Mutating a nanobody against a DUF4625 domain-containing protein

The target is a DUF4625 domain-containing protein from Phaeodactylibacter, possibly a single domain of it: MKKWIWALPMASLFLSSCSSRDAQLDVEAPNIKIMSPAPNSLYPTGTALPVDVVFDENLGLHTYFIWLVSLEDNMPYLVDKQHLHTLNLEVSLDFSLDGMAPGPYELLVEADDHDNNKTKATVPVRIE

The starting binder is this nanobody, with both chains numbered sequentially: QVQLQESGGGLVQPGGSLRLSCIASGRTFDILIMGWFRQVPGKERTFVSGIRWGGNGLYYVNSVKGRFTISRDRAKNTVYLQMNSLKPEDTAVYYCAAIDDVSGTEYWGQGTQVTVSS

All structures and binding effects here come from computation, and none has been measured.

Mutant 1. The starting binder, our first reference, receives L to E at position 58 in CDR2 and E to L at position 106 in CDR3. L58 hydrogen-bonds backbone to backbone with target S92, while E106 has no regular partner. Would this pair make the binder better? Result: Probably not; it looks far worse. No reliable binding mode emerges. A charge beside the paired backbones may be unwelcome, but the two mutations cannot be judged separately.

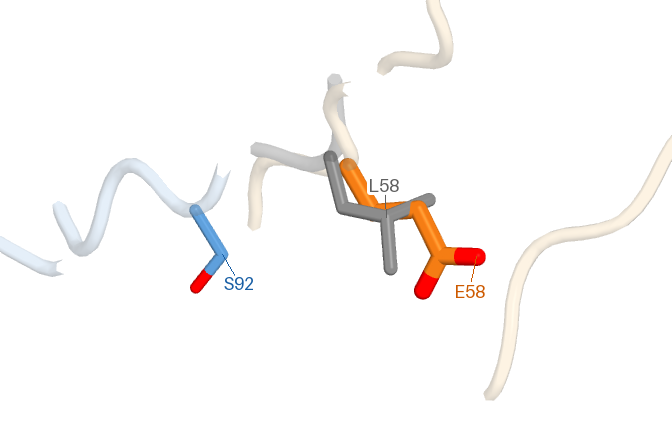
L to E at binder position 58, overlaid on the reference pose near target S92, with the old side chain gray, the new one orange and target residues blue. Throughout, dashed lines are the polar contacts of just the one model drawn; the text follows the consensus of the predictions, so the two can differ.

Mutant 2. The mutation is R to M at position 52 in CDR2. R52 forms a salt bridge with target D80 and a hydrogen bond to the backbone of target V79. Can you say whether methionine raises predicted binding? Result: It doesn't; it lowers it sharply. The mutant cannot be placed on the target with confidence. Methionine is long like arginine but lacks its charged, hydrogen-donating tip, which is probably what this site needs.

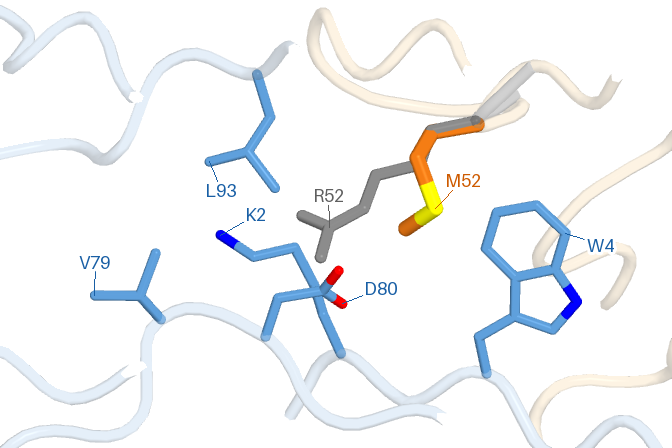
R to M at binder position 52, overlaid on the reference pose near target V79, D80 and L93.

Mutant 3. Here the binder takes L to I at position 32 in CDR1 and G to R at position 57 in CDR2. L32 makes no lasting contact, and G57 only grazes target S92 and L93. In your view, do these help the binder stick? Result: No, predicted binding becomes much worse. The model finds no convincing complex. Arginine might crowd a spot where glycine lets the chains approach closely, though the mutation at 32 could also contribute.

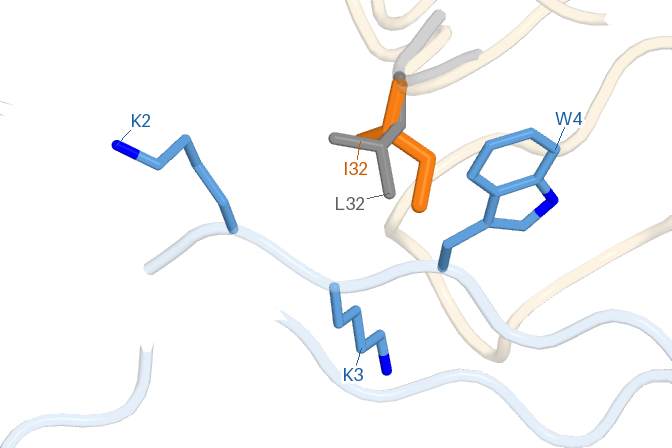
L to I at binder position 32, overlaid on the reference pose near target K2, K3 and W4.

Mutant 4. This one combines L to F at position 58 with E to R at position 106. In the reference, L58 pairs its backbone with that of target S92, and E106 holds on to nothing. Would these make a better binder? Result: Probably not; it looks far worse. Its placement on the target is uncertain. Phenylalanine has the same backbone groups as leucine, so the known contact does not explain the loss, and either position could be responsible.

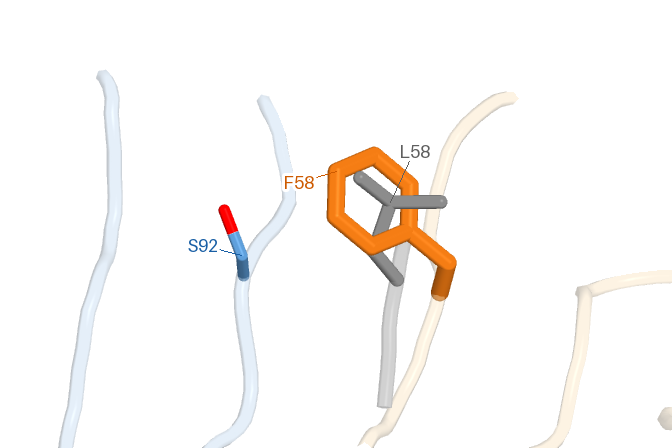
L to F at binder position 58, with target S92.

Mutant 5. The mutation is I to A at position 33 in CDR1, where isoleucine just brushes target Q82. Does the smaller side chain raise predicted binding? Result: It doesn't; it lowers it greatly. No dependable pose remains. So light a contact hardly accounts for this, although isoleucine's bulk may help support the neighboring binder loops.

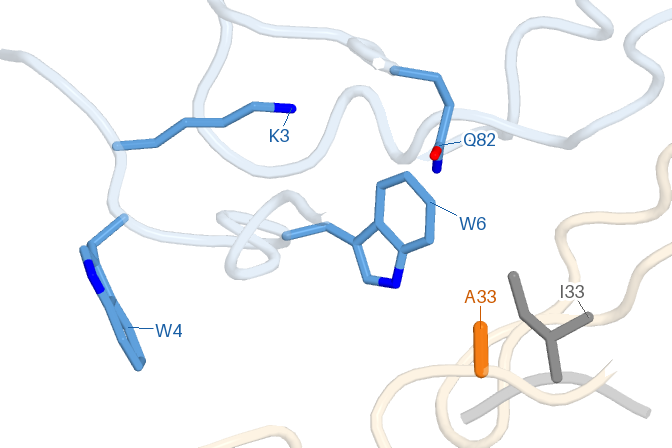
I to A at binder position 33, with target K3, W4, W6 and Q82.

Mutant 6. The charge is reversed by D to R at position 101 in CDR3. D101 has no consistent contact with the target. Would you expect the binder to stick better? Result: Yes, predicted binding improves, and this mutant becomes the reference. R101 has no regular partner either, but the binder settles a little differently, and its N56 now rests against target D94 and gains a backbone-to-backbone hydrogen bond with it. The benefit seems indirect, perhaps arising from loop shape or overall charge.

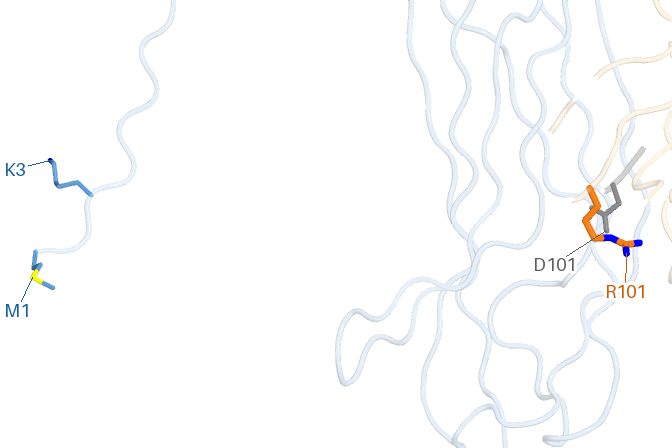
D to R at binder position 101, with target M1 and K3.

Mutant 7. On top of R101 come M to I at position 34 in CDR1 and V to I at position 102 in CDR3. Neither old residue stays in touch with the target. Would two isoleucines make the binder better? Result: Probably, yes, and both carry forward into the new reference. Neither isoleucine engages the target, so the contacts offer no explanation. Better packing within the nanobody is possible, but neither mutation can be credited alone.

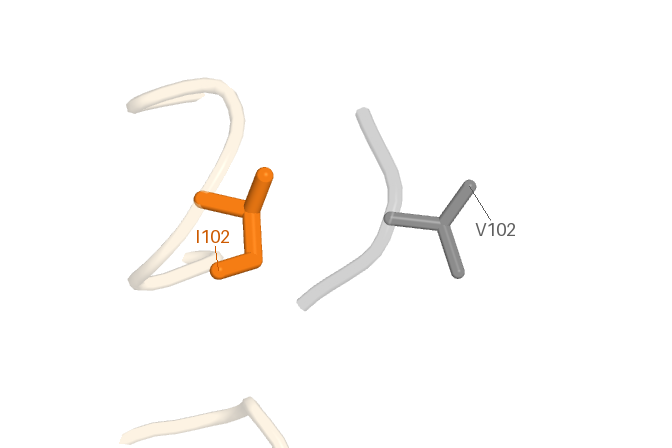
V to I at binder position 102, with the earlier binder overlaid on the new pose and no target residue near enough to draw.

Mutant 8. Two CDR2 neighbors change, N to K at position 56 and G to N at position 57. N56 lies against target D94 and hydrogen-bonds to it, including backbone to backbone, while G57 skims target S92 and L93. Can you tell whether this raises predicted binding? Result: It doesn't; it lowers it steeply. The model cannot settle on a bound arrangement. Lysine near an aspartate sounds attractive, but this stretch may depend on asparagine's short reach, glycine's small size and flexibility, or both.

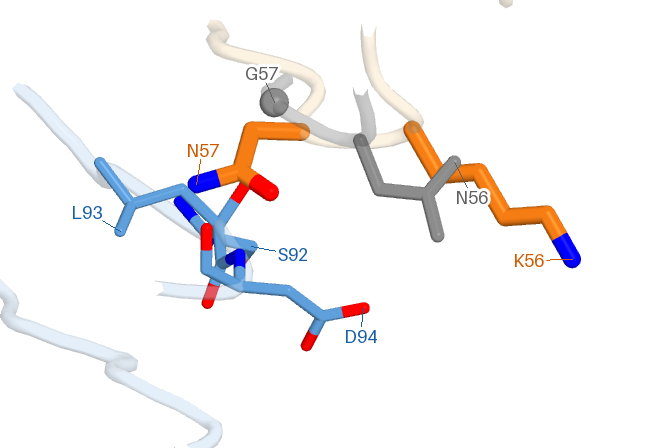
N to K at binder position 56 and G to N at 57, overlaid on the reference pose near target S92, L93 and D94.

Mutant 9. The mutations are I to M at position 34, restoring the original residue, and G to R at position 57. I34 has no regular target partner, and G57 sits lightly against target S92 and L93. Do you think the binder sticks better? Result: No, it is predicted to bind much worse. No trustworthy complex appears. Since the starting binder docks with M34, suspicion falls on position 57. Mutants 3, 8 and 9 all replace this glycine and all lose their pose, which suggests little room for a side chain, though none tests it alone.

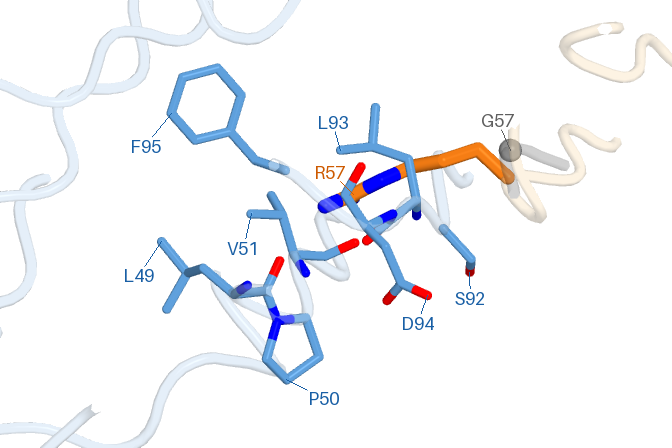
G to R at binder position 57, overlaid on the reference pose near target S92, L93, D94 and F95.

Mutant 10. The mutation is Y to L at position 59 in CDR2. Y59 hydrogen-bonds to target D80 and presses against both D80 and V91. Would leucine make the binder better? Result: Probably not; it looks far worse. The binding mode becomes unclear. Tyrosine likely suits this mixed polar and greasy patch because it offers both a ring and a hydroxyl, whereas leucine is shorter and its side chain cannot hydrogen-bond.

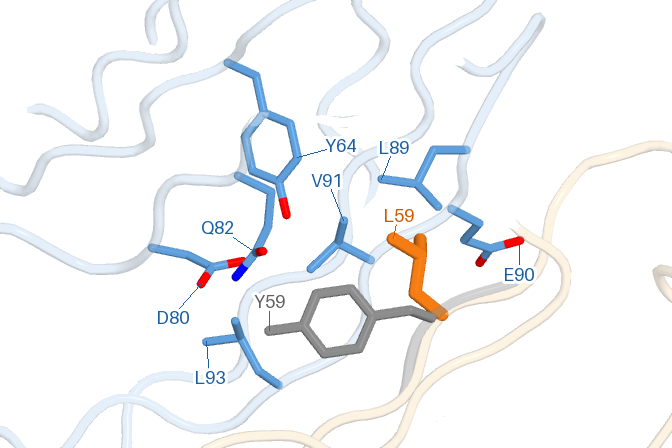
Y to L at binder position 59, overlaid on the reference pose near target D80, L89 and V91.

Mutant 11. This mutant pairs I to R at position 33 with G to D at position 104 in CDR3. I33 makes only glancing contact with target Q82, and G104 has no lasting partner. Does the pair raise predicted binding? Result: It does, and the reference now includes both mutations. R33 lies along target Q82 and hydrogen-bonds to it, while D104 forms a salt bridge with target K81. Each supplies a complementary partner to a polar target side chain, so both plausibly help, in unknown shares.

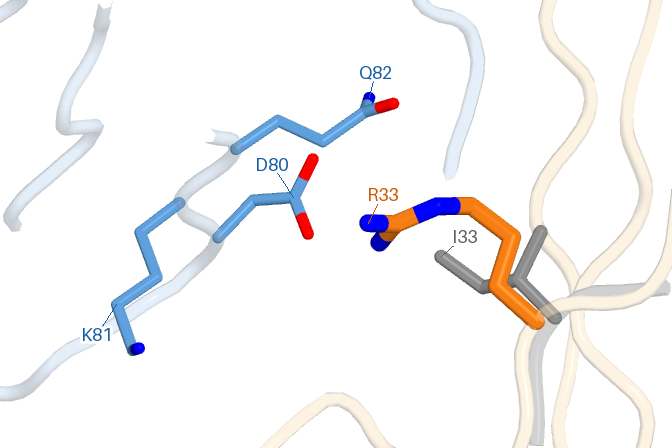
I to R at binder position 33, with target D80, K81 and Q82.

Mutant 12. Two arginines are shortened, by R to T at position 33 and R to S at position 52. R33 leans on and hydrogen-bonds to target Q82, and R52 holds target D80 and the V79 backbone. What is your view: does the binder stick better? Result: No, predicted binding is much worse. T33 keeps a hydrogen bond to Q82 without the close packing, and S52 loses its hold on the target. The binder's D104 loses its salt bridge to target K81, and its N56 trades its hydrogen bonds with target D94 for a different one to that residue's backbone. Binder Y59 picks up contact with Q82, apparently too little to compensate. Losing R52 is a likely contributor, given mutant 2.

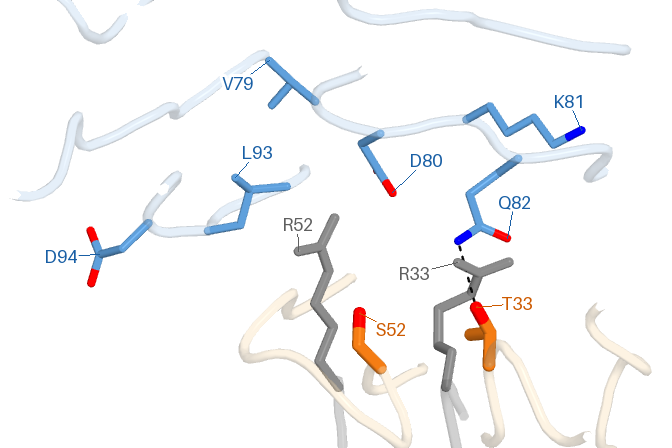
R to T at binder position 33 and R to S at 52, with target V79, D80, K81 and Q82.

Mutant 13. The binder takes R to W at position 33 and Y to F at position 59. R33 engages target Q82, while Y59 hydrogen-bonds to target D80 and rests on D80 and V91. Would these aromatic replacements make it better? Result: Probably not; it looks far worse. No credible docking is found. Phenylalanine lacks the hydroxyl to offer D80, and tryptophan may be too bulky and rigid beside Q82, but the effects cannot be separated.

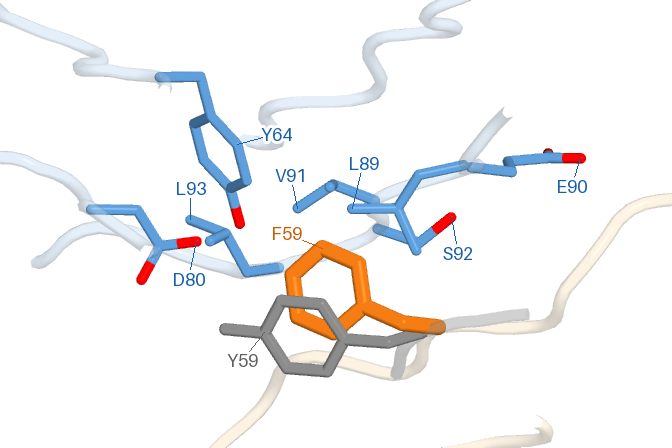
Y to F at binder position 59, overlaid on the reference pose near target Y64, D80 and V91.

Mutant 14. The mutations are R to M at position 52 and L to I at position 58. R52 bonds to target D80 and the V79 backbone, and L58 pairs with the backbone of target S92. Can you say whether they raise predicted binding? Result: They don't; they lower it greatly. The binder repositions, leaving M52 only faintly in touch with target D80 and L93. I58 preserves the S92 bond, and binder R33 gains a hydrogen bond to the target K81 backbone. As in mutant 2, the missing arginine is the likeliest cause, though isoleucine may add a cost.

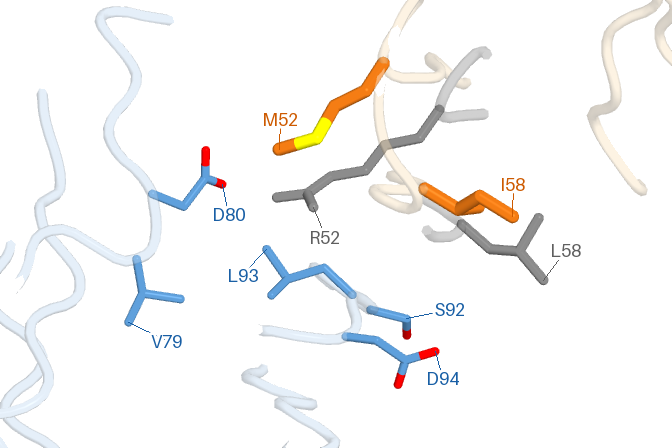
R to M at binder position 52 and L to I at 58, with target V79, D80, S92 and L93.

Mutant 15. The sole mutation is R to L at position 33, where arginine lies against target Q82 and hydrogen-bonds to it. Do you expect leucine to make the binder stick better? Result: No, predicted binding is worse. L33 merely grazes Q82, much as the original isoleucine does. The binder's framework F37 loses contact with target L84, although its Y59 gains contact with target L89. This isolates a preference for arginine over leucine, probably because arginine combines reach with a hydrogen-bonding tip.

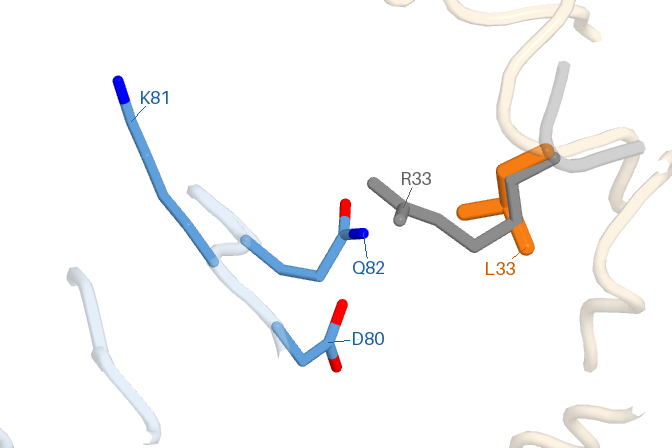
R to L at binder position 33, with target D80, K81 and Q82.

Mutant 16. The mutation Y to L at position 59 returns, now in a reference carrying R33 and D104. Y59 still hydrogen-bonds to target D80 and sits against D80 and V91. Would leucine make this binder better? Result: Probably not; it looks far worse. L59 nestles against target L89 and V91 but leaves D80, and the binder moves. Its I99 gains contact with target Q82, while its R33 no longer lies against that residue. Backbone hydrogen bonds from binder N56 to target D94 and from binder Y60 to target E90 also disappear. Greasy contact alone seems unable to keep the two chains aligned.

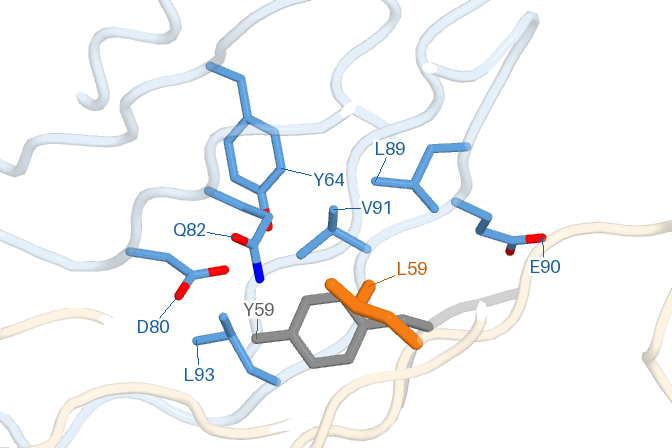
Y to L at binder position 59, with target D80, Q82, L89 and V91.

The best design overall is mutant 11, which is predicted to bind far better than the start and has a confidently modelled interface. It carries I to R at position 33, M to I at 34, D to R at 101, V to I at 102 and G to D at 104.

Its sequence is: QVQLQESGGGLVQPGGSLRLSCIASGRTFDILRIGWFRQVPGKERTFVSGIRWGGNGLYYVNSVKGRFTISRDRAKNTVYLQMNSLKPEDTAVYYCAAIDRISDTEYWGQGTQVTVSS

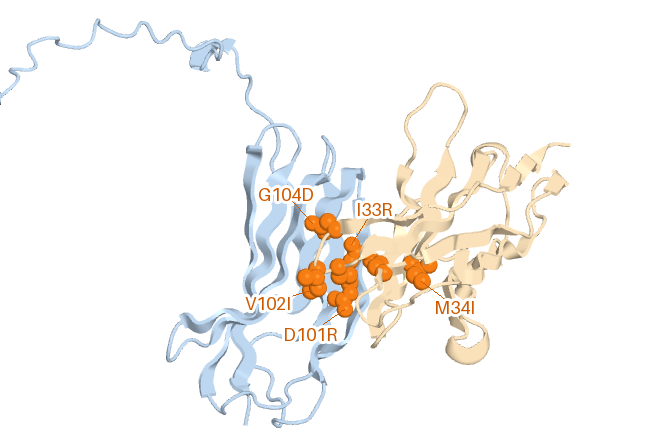
The final complex, with the target pale blue, the binder pale orange and side chains that differ from the start as orange spheres.

The predictions favor a binder that runs alongside a target strand, with its N56, L58 and Y60 pairing backbone to backbone with target D94, S92 and E90. They favor keeping this stretch intact, including the small G57, although positions 56 to 58 are only ever mutated in combination. The clearest side-chain preferences are at binder positions 52 and 59, around target D80. Arginine at 52 supplies positive charge and a hydrogen bond to the target V79 backbone, and tyrosine at 59 supplies a hydrogen bond to D80 and a ring against target V91.

Next to these, the predictions favor a long hydrogen-bonding side chain at binder position 33 for target Q82 and, less certainly, an acid at 104 for target K81. Untested framework residues complete the interface: F37 and F47 cover target L84, F47 also meets target L89, N62 meets target N88, and K65 forms a salt bridge with target E90. R101 and the I34 and I102 pair are favored without steady contacts of their own. The changes to avoid, on these predictions, are removing the charge at 52, making 59 purely hydrophobic, putting alanine or leucine at 33 and, probably, adding a side chain at 57.